# A nanobody against a BolA family regulator

The target was a BolA family transcriptional regulator from Alphaproteobacteria, or possibly one domain of it.

Target sequence: MNRDSRKERIEKTLQSFFSPKLLIVRDDSKKHEGHNQIGEHEKETHFYIQMRLNDHKTTNKVNLHRKVYSLLNSEFSSGLHALELDIKSI

Starting nanobody (VHH): EVQLQASGGGLVQAGGSLRLSCAASGRITGRFVFAWFRQAPGKEREFVTAILWSDGVTSYTDSVKGRFTISRDNAKNTVYLEMNSLKPEDTAVYYCATYESRGPTPIVSESTMKYWGQGTQVTVSS

A model of the two together, with the target as the first chain:
């Protein structure tokens, strides 16, 4: 049984909840290889996410960050280590 | 089918400017996303900037913000990258790429791009 990669699962989850105008989900695990928490066989542990929201009012950035972490809780439980977030309304 | 022709690269001193062009042949609808990627020697290809064809919404990687500007010219089916205040670390082969978004949200990544231009070399000397 084939399963989506963590990148694909994050993309689908964020698209479903936020319907963003533009979404970037980048696997940055290689940039952190050999420096800290990544073992030789761990994959998809670090992600960079850029999201541009088409919202009519300014959304509180702290609440947006907390919502992203909540939405991805199962990923953190299964091997996601860190996120770098760049979320803005346009 | 879309074909992309990237041009405008060259050798320039640090602090200088270059303008890259990406001419597209074929039908370009409003659902297309255009992007520039770059690959420095010995490194993986990385995202630089993107533009949505429909409304001109842009995104930039942090290292080029304020120095690079992506734009489009609908009449010429061409995307441009104006590069100012160039640094030696900007040295790379620059690739333009595009795809037609079919979902509710355009996703910008190397893996979503369907059509790639040949690279154009940008070399920034110190």
């Amino acid at each position: 049984m084939n399963r989506d990669s963590r990148k694909e699962r994050i993309e689908k989850t964020l698209q479903s909840f936020f319907s963003p105008k533009l979404l970037i989900v980048r696997d940055d695990s290689k940039k952190h290889e050999g420096h800290n928490q990544i073992g030789e066989h761990e994959k998809e542990t670090h992600f960079y996410i850029q999201m541009r929201l088409n919202d009519h009012k300014t959304t509180n950035k702290v609440n947006l960050h907390r919502k992203v972490y909540s939405l991805l809780n199962s990923e953190f439980s299964s091997g996601l280590h860190a996120l770098e977030l760049d979320i803005k309304s346009i | 089918e879309v074909q992309l022709q990237a041009s405008g690269g060259g050798l320039v001193q640090a602090g200088g400017s270059l303008r890259l062009s990406c001419a597209a042949s074929g039908r370009i609808t409003g659902r297309f996303v255009f992007a520039w990627f770059r690959q420095a020697p010995g490194k993986e290809r990385e995202f630089v900037t993107a533009i949505l064809w429909s409304d001109g919404v842009t995104s930039y990687t942090d290292s080029v913000k304020g120095r690079f500007t992506i734009s489009r010219d609908n009449a010429k089916n061409t995307v441009y990258l104006e590069m100012n205040s160039l640094k030696p670390e900007d040295t790379a082969v620059y690739y333009c790429a595009t795809y037609e978004s079919r979902g509710p949200t355009p996703i910008v990544s190397e893996s979503t791009m369907k059509y790639w231009g040949q690279g154009t070399q940008v070399t920034v000397s110190s």

Residues are numbered sequentially along each chain, without an antibody numbering scheme. The site centered on the target's K21–I24 strand, flanked by P20, Q50, I90 and the helical residues K7, E11, Q15 and K30. The nanobody's CDR3 ran along this strand, CDR2 sat over target K21 and L22, and framework residues F47 and E44 met target I24 and K30, respectively.

However plausible they seem, all structures and binding effects here were computed, not measured. Each round made substitutions in the incumbent, the best binder up to that point, and was judged against it.

## The loops beside target K21 and K7

Round 1 tested L52→I in CDR2, and the predicted effect on binding was essentially null. Leucine had rested against target K21 and L22. Isoleucine kept only L22, which binder V57 now also reached, so an aliphatic side chain of the same size seemed tolerable. The incumbent stayed.

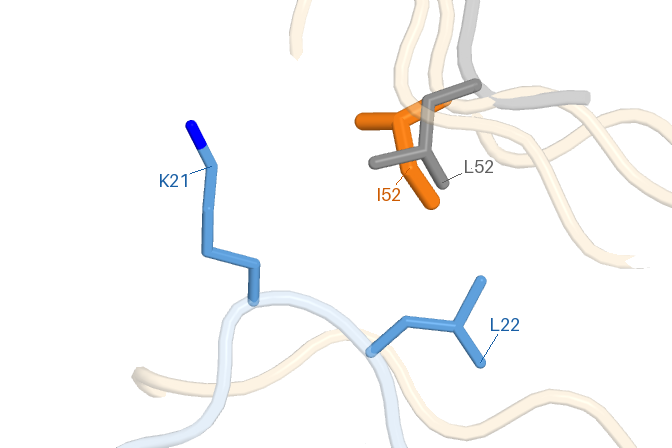
L52→I beside target K21 and L22, with the old side chain in gray, the new one in orange and target residues in blue. In every panel, a dashed line is a polar contact in that particular model; the description keeps to bonds found in a majority of the models.

Following D55→K in CDR2, the round 2 binder was predicted to bind more weakly. The aspartate had formed a salt bridge with target K21, whereas the lysine variant could not be placed reliably. Losing that charge pair was the likely cost, and D55 was retained.

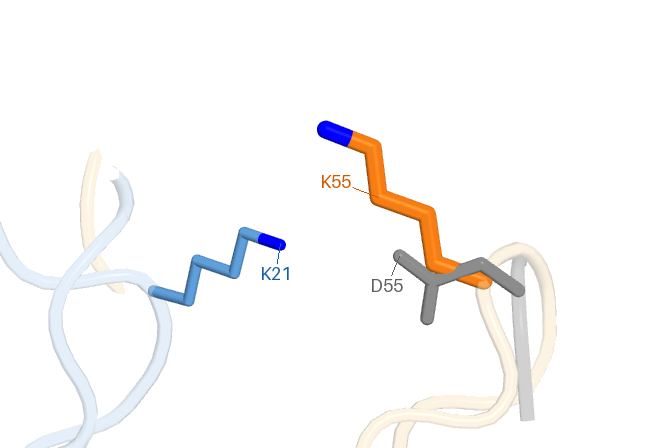
D55→K beside target K21.

In round 3, the S111→N variant's predicted affinity was about unchanged. This CDR3 serine had only grazed target K7, and asparagine made no lasting contact, so little seemed to be at stake. The substitution was not kept.

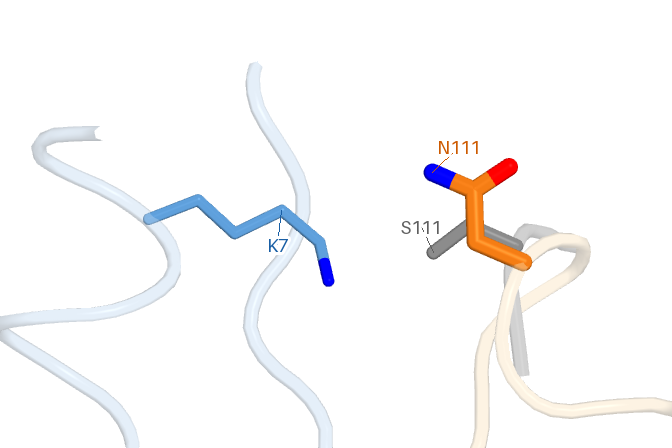
S111→N near target K7.

For S109→V in CDR3, round 4 returned an unfavorable binding prediction. The serine had also just brushed target K7, and the variant had no dependable pose. A branched, nonpolar group may have suited the lysine's surroundings poorly, but so faint a contact explained little. Serine stayed.

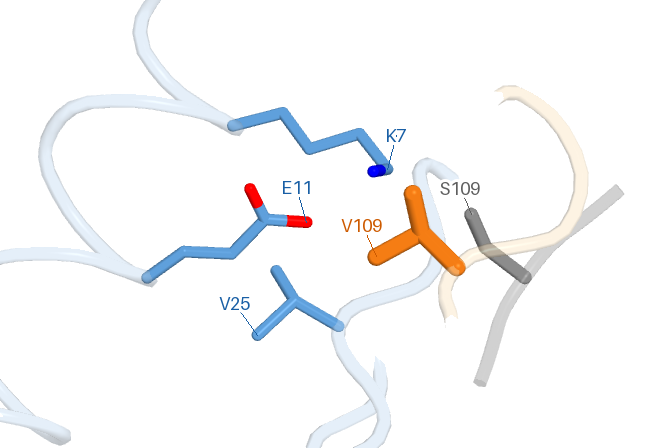
S109→V, laid onto the incumbent's pose, with target K7, E11 and V25.

## The central strand and its neighbors

After V108→I in round 5, the binder was predicted to bind more strongly. Both versions of this CDR3 residue lay against target L22 and I24 and made a backbone hydrogen bond with L23. The extra carbon probably filled this hydrophobic patch better, although binder L52 lost touch with target L22. This variant became the incumbent.

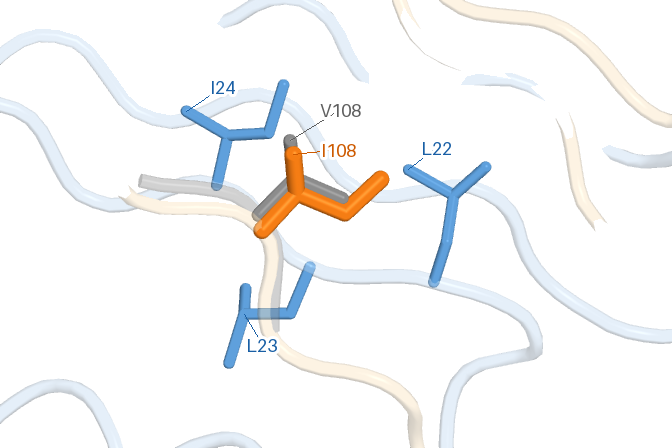
V108→I with target L22, L23 and I24.

Round 6 combined L52→Y and T58→Q in CDR2 with T105→R in CDR3, and predicted affinity fell sharply. L52 had leaned on target K21, and T58 had skimmed L22. T105 had nestled against target Q15, P20 and L22, hydrogen bonding to Q15 and P20. No reliable pose emerged. All three replacements were bulkier, so crowding was plausible, but none could be singled out and none was kept.

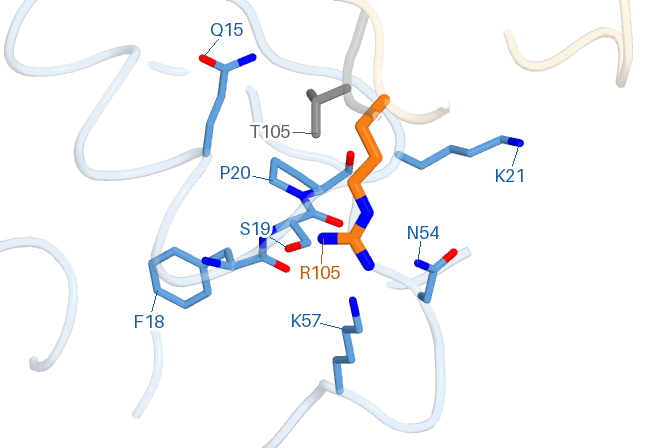
T105→R, laid onto the incumbent's pose, with target Q15, F18, S19, P20, K21, N54 and K57.

Round 7 introduced P106→F in CDR3, with a strongly favorable predicted effect on binding. Proline had made a backbone hydrogen bond with target L23. Phenylalanine kept it, added another with target K21, and laid its side chain against that lysine. Unlike proline, it has a backbone NH to donate, which probably extended the strand pairing. Binder T105 lost its hydrogen bond to target Q15 and its contact with L22, and binder I107 left Q15, yet the variant became the incumbent.

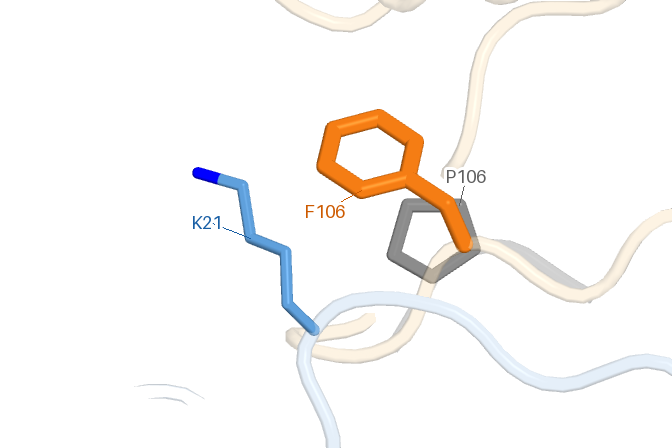
P106→F beside target K21.

Following F106→L in round 8, the binder was expected to bind much more weakly. Both backbone hydrogen bonds survived, but neither the new leucine nor binder L52 rested against target K21. Removing proline therefore seemed insufficient to explain round 7, and the aromatic ring appeared to matter too. F106 stayed.

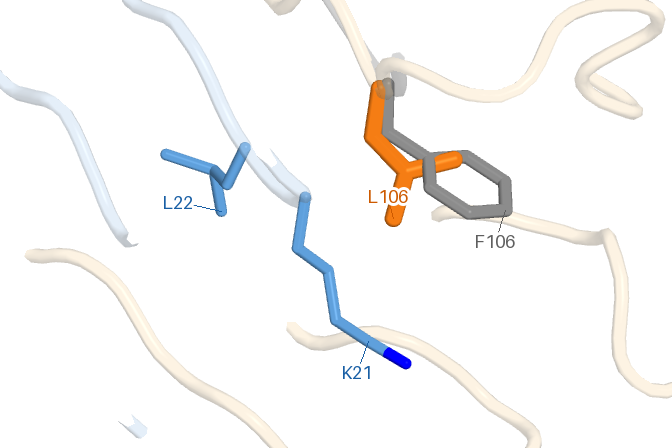
F106→L with target K21 and L22.

The F106→D variant of round 9 showed a large decrease in predicted affinity. Again the backbone bonds held while the side-chain contact with target K21 vanished. Aspartate formed no salt bridge with the lysine, and binder R31 now brought a like charge close to it. An acid was apparently no replacement for the ring, and it was discarded.

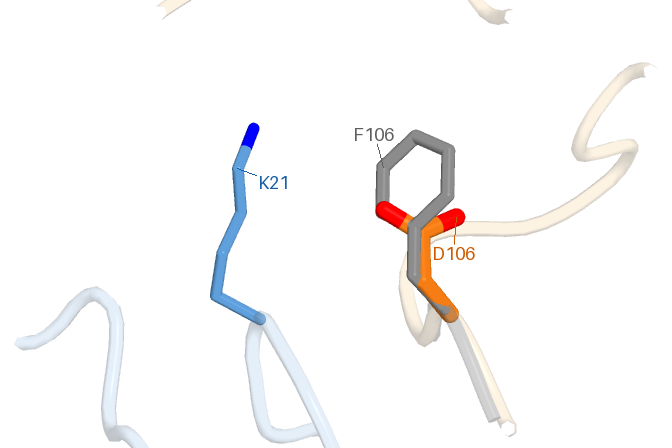
F106→D beside target K21.

Round 10 joined T105→S, S109→T and S111→N in CDR3, and the computed effect on binding was strongly unfavorable. S105 kept the hydrogen bond to the target's P20 backbone but lost threonine's snug contact with Q15 and P20. T109 only grazed target K7 and E11, and N111 lost serine's faint touch on K7. The missing methyl at 105 was a reasonable suspect, though it was not isolated. The incumbent stood.

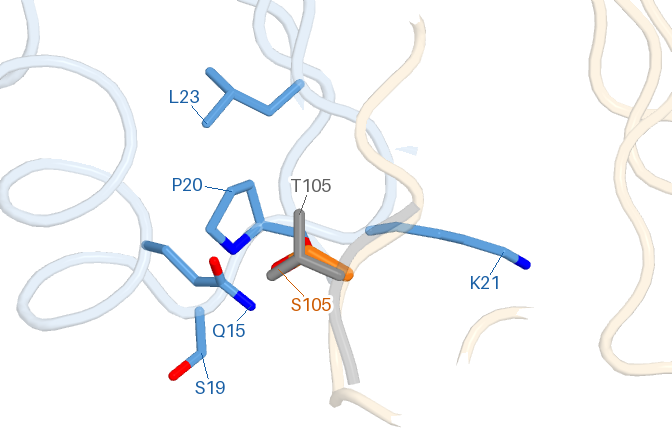
T105→S with target Q15, S19, P20, K21 and L23.

## The flanks of the strand

With V57→F and S59→N in CDR2 and R102→P in CDR3, the round 11 binder was predicted to bind more strongly. Valine had contacted target I90, while phenylalanine reached both I90 and K21. N59 preserved serine's contact with target L22 and its hydrogen bond to Q50. Neither residue at 102 engaged the target steadily. Elsewhere, binder S111 gained a hydrogen bond to target K7, and F106's side chain came off K21. The new ring may have taken over covering the lysine, but the gain belonged to the three substitutions together. All were carried into the new incumbent.

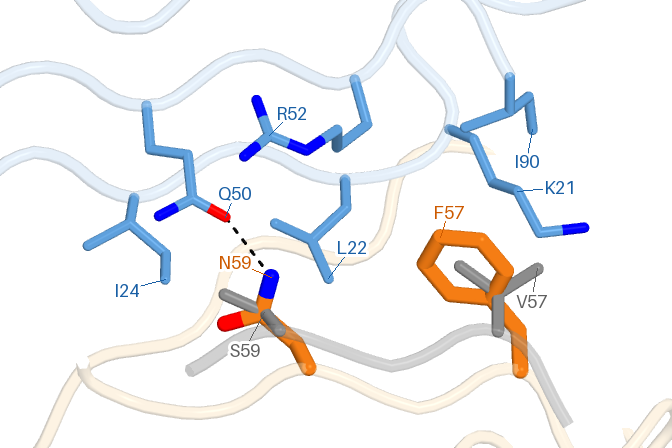
S59→N and V57→F with target K21, L22, I24, Q50, R52 and I90.

In round 12, the T105→M variant's predicted affinity dropped steeply. Threonine had fitted against target Q15 and P20 and hydrogen bonded to the P20 backbone, while the methionine variant gave no trustworthy pose. Tested alone, this substitution suggested a need for a compact side chain with both a hydroxyl and a methyl, consistent with rounds 6 and 10. T105 stayed.

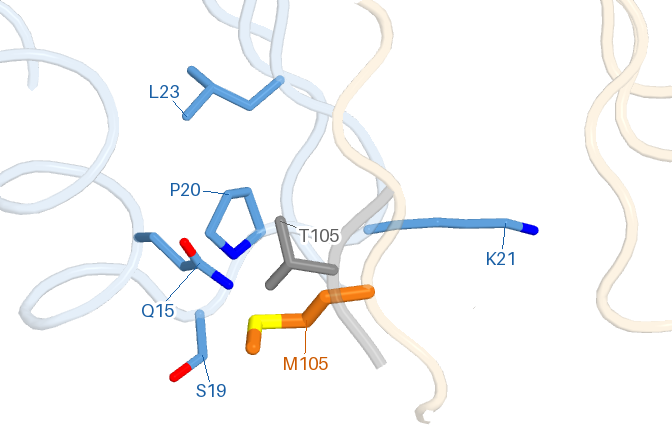
T105→M with target Q15, S19, P20, K21 and L23.

For G103→S in CDR3, round 13 gave a roughly neutral binding prediction. Glycine had made no persistent contact, and serine added a hydrogen bond to target Q15. Such a bond may merely have replaced one to water. The incumbent was unchanged.

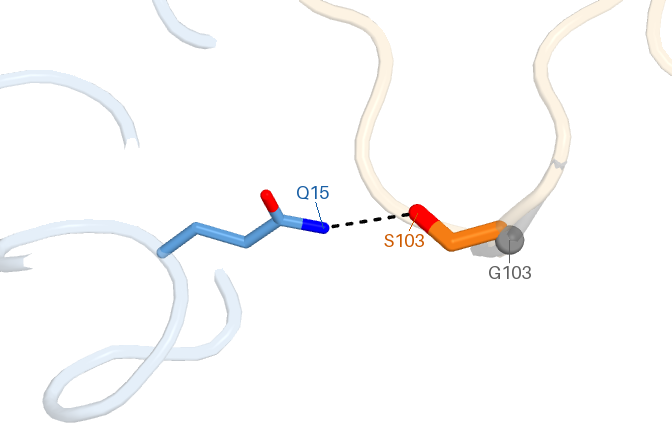
G103→S beside target Q15.

Following L52→R in round 14, the binder was predicted to bind far more weakly. Leucine had lain against target K21, and the arginine variant could not be positioned with confidence. A long, positive side chain probably fitted poorly beside the lysine. Leucine was retained.

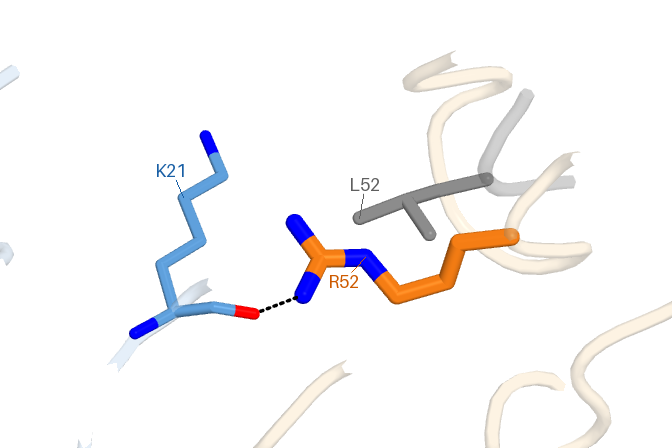
L52→R beside target K21.

In round 15, the D55→N variant's computed affinity decreased greatly. Asparagine, similar in shape but neutral, lost the salt bridge to target K21 and found no stable contact. Binder F57 also came away from that lysine. Together with round 2, this pointed to the negative charge as the important feature, and D55 stayed.

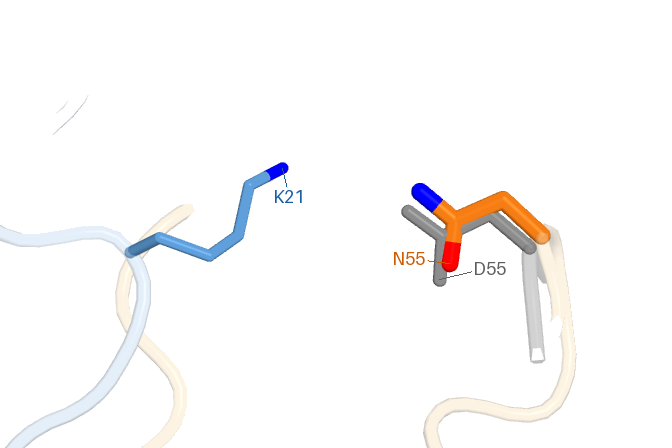
D55→N beside target K21.

Round 16 combined T105→P, F106→M and I107→A in CDR3, with a strongly unfavorable predicted effect on binding. The original residues had gripped target Q15 and P20, paired with the K21 and L23 backbone, and rested on E11 and L23, respectively. No convincing pose remained. A hydroxyl, a ring and hydrophobic bulk were removed at once, so their costs could not be separated. None was kept.

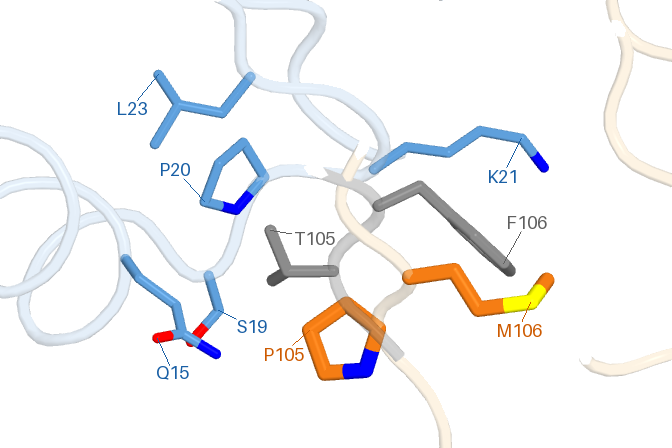
T105→P and F106→M, laid onto the incumbent's pose, with target Q15, S19, P20, K21 and L23.

After S111→R in round 17, the binder was expected to bind more weakly. It traded serine's hydrogen bond to target K7 for a salt bridge with target E8. An exposed charge pair may not have repaid the lost bond, or the placing of a large cation near K7. Serine stayed.

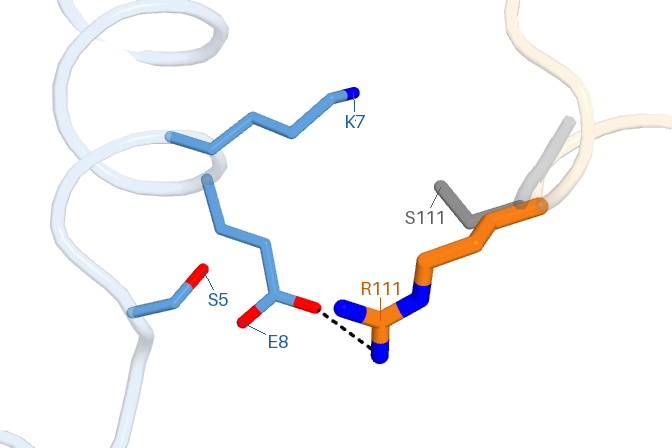
S111→R with target S5, K7 and E8.

## The interface as a whole

The best design was the round 11 incumbent, carrying V57→F, S59→N, R102→P, P106→F and V108→I. It was predicted to bind far better than the starting nanobody, with a confidently modelled interface.

Its sequence: EVQLQASGGGLVQAGGSLRLSCAASGRITGRFVFAWFRQAPGKEREFVTAILWSDGFTNYTDSVKGRFTISRDNAKNTVYLEMNSLKPEDTAVYYCATYESPGPTFIISESTMKYWGQGTQVTVSS

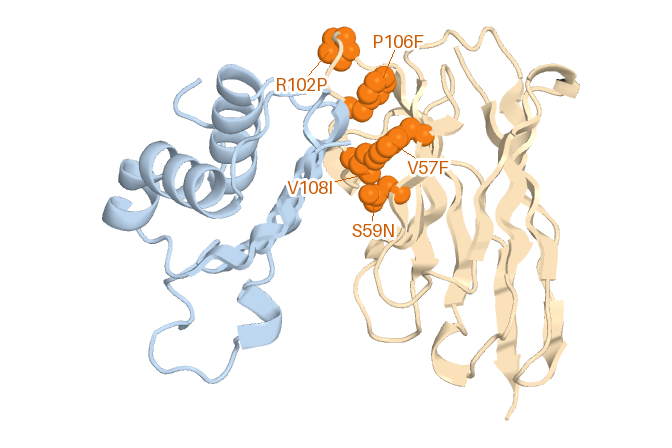
The whole final complex, with the target in pale blue, the binder in pale orange and side chains that differ from the start as orange spheres.

The predictions favored a CDR3 paired backbone to backbone with target K21 and L23, with phenylalanine at binder position 106 and isoleucine at 108, over target L22 and I24. The ring at 106 was preferred to proline, leucine or aspartate, although its contact with K21 did not persist. Threonine suited binder position 105, beside target Q15 and P20, and small serines at 109 and 111 ended up hydrogen bonded to target K7.

Around target K21, the predictions favored a negative charge at binder position 55 and a medium aliphatic residue at 52. Binder F57 and N59 were supported only as a group with P102, while the framework contacts of E44 and F47 went untested. The changes to avoid were removing the charge at 55, placing arginine at 52 or 111 or valine at 109, and giving up T105 or F106. An extra polar contact at the rim brought no predicted gain by itself.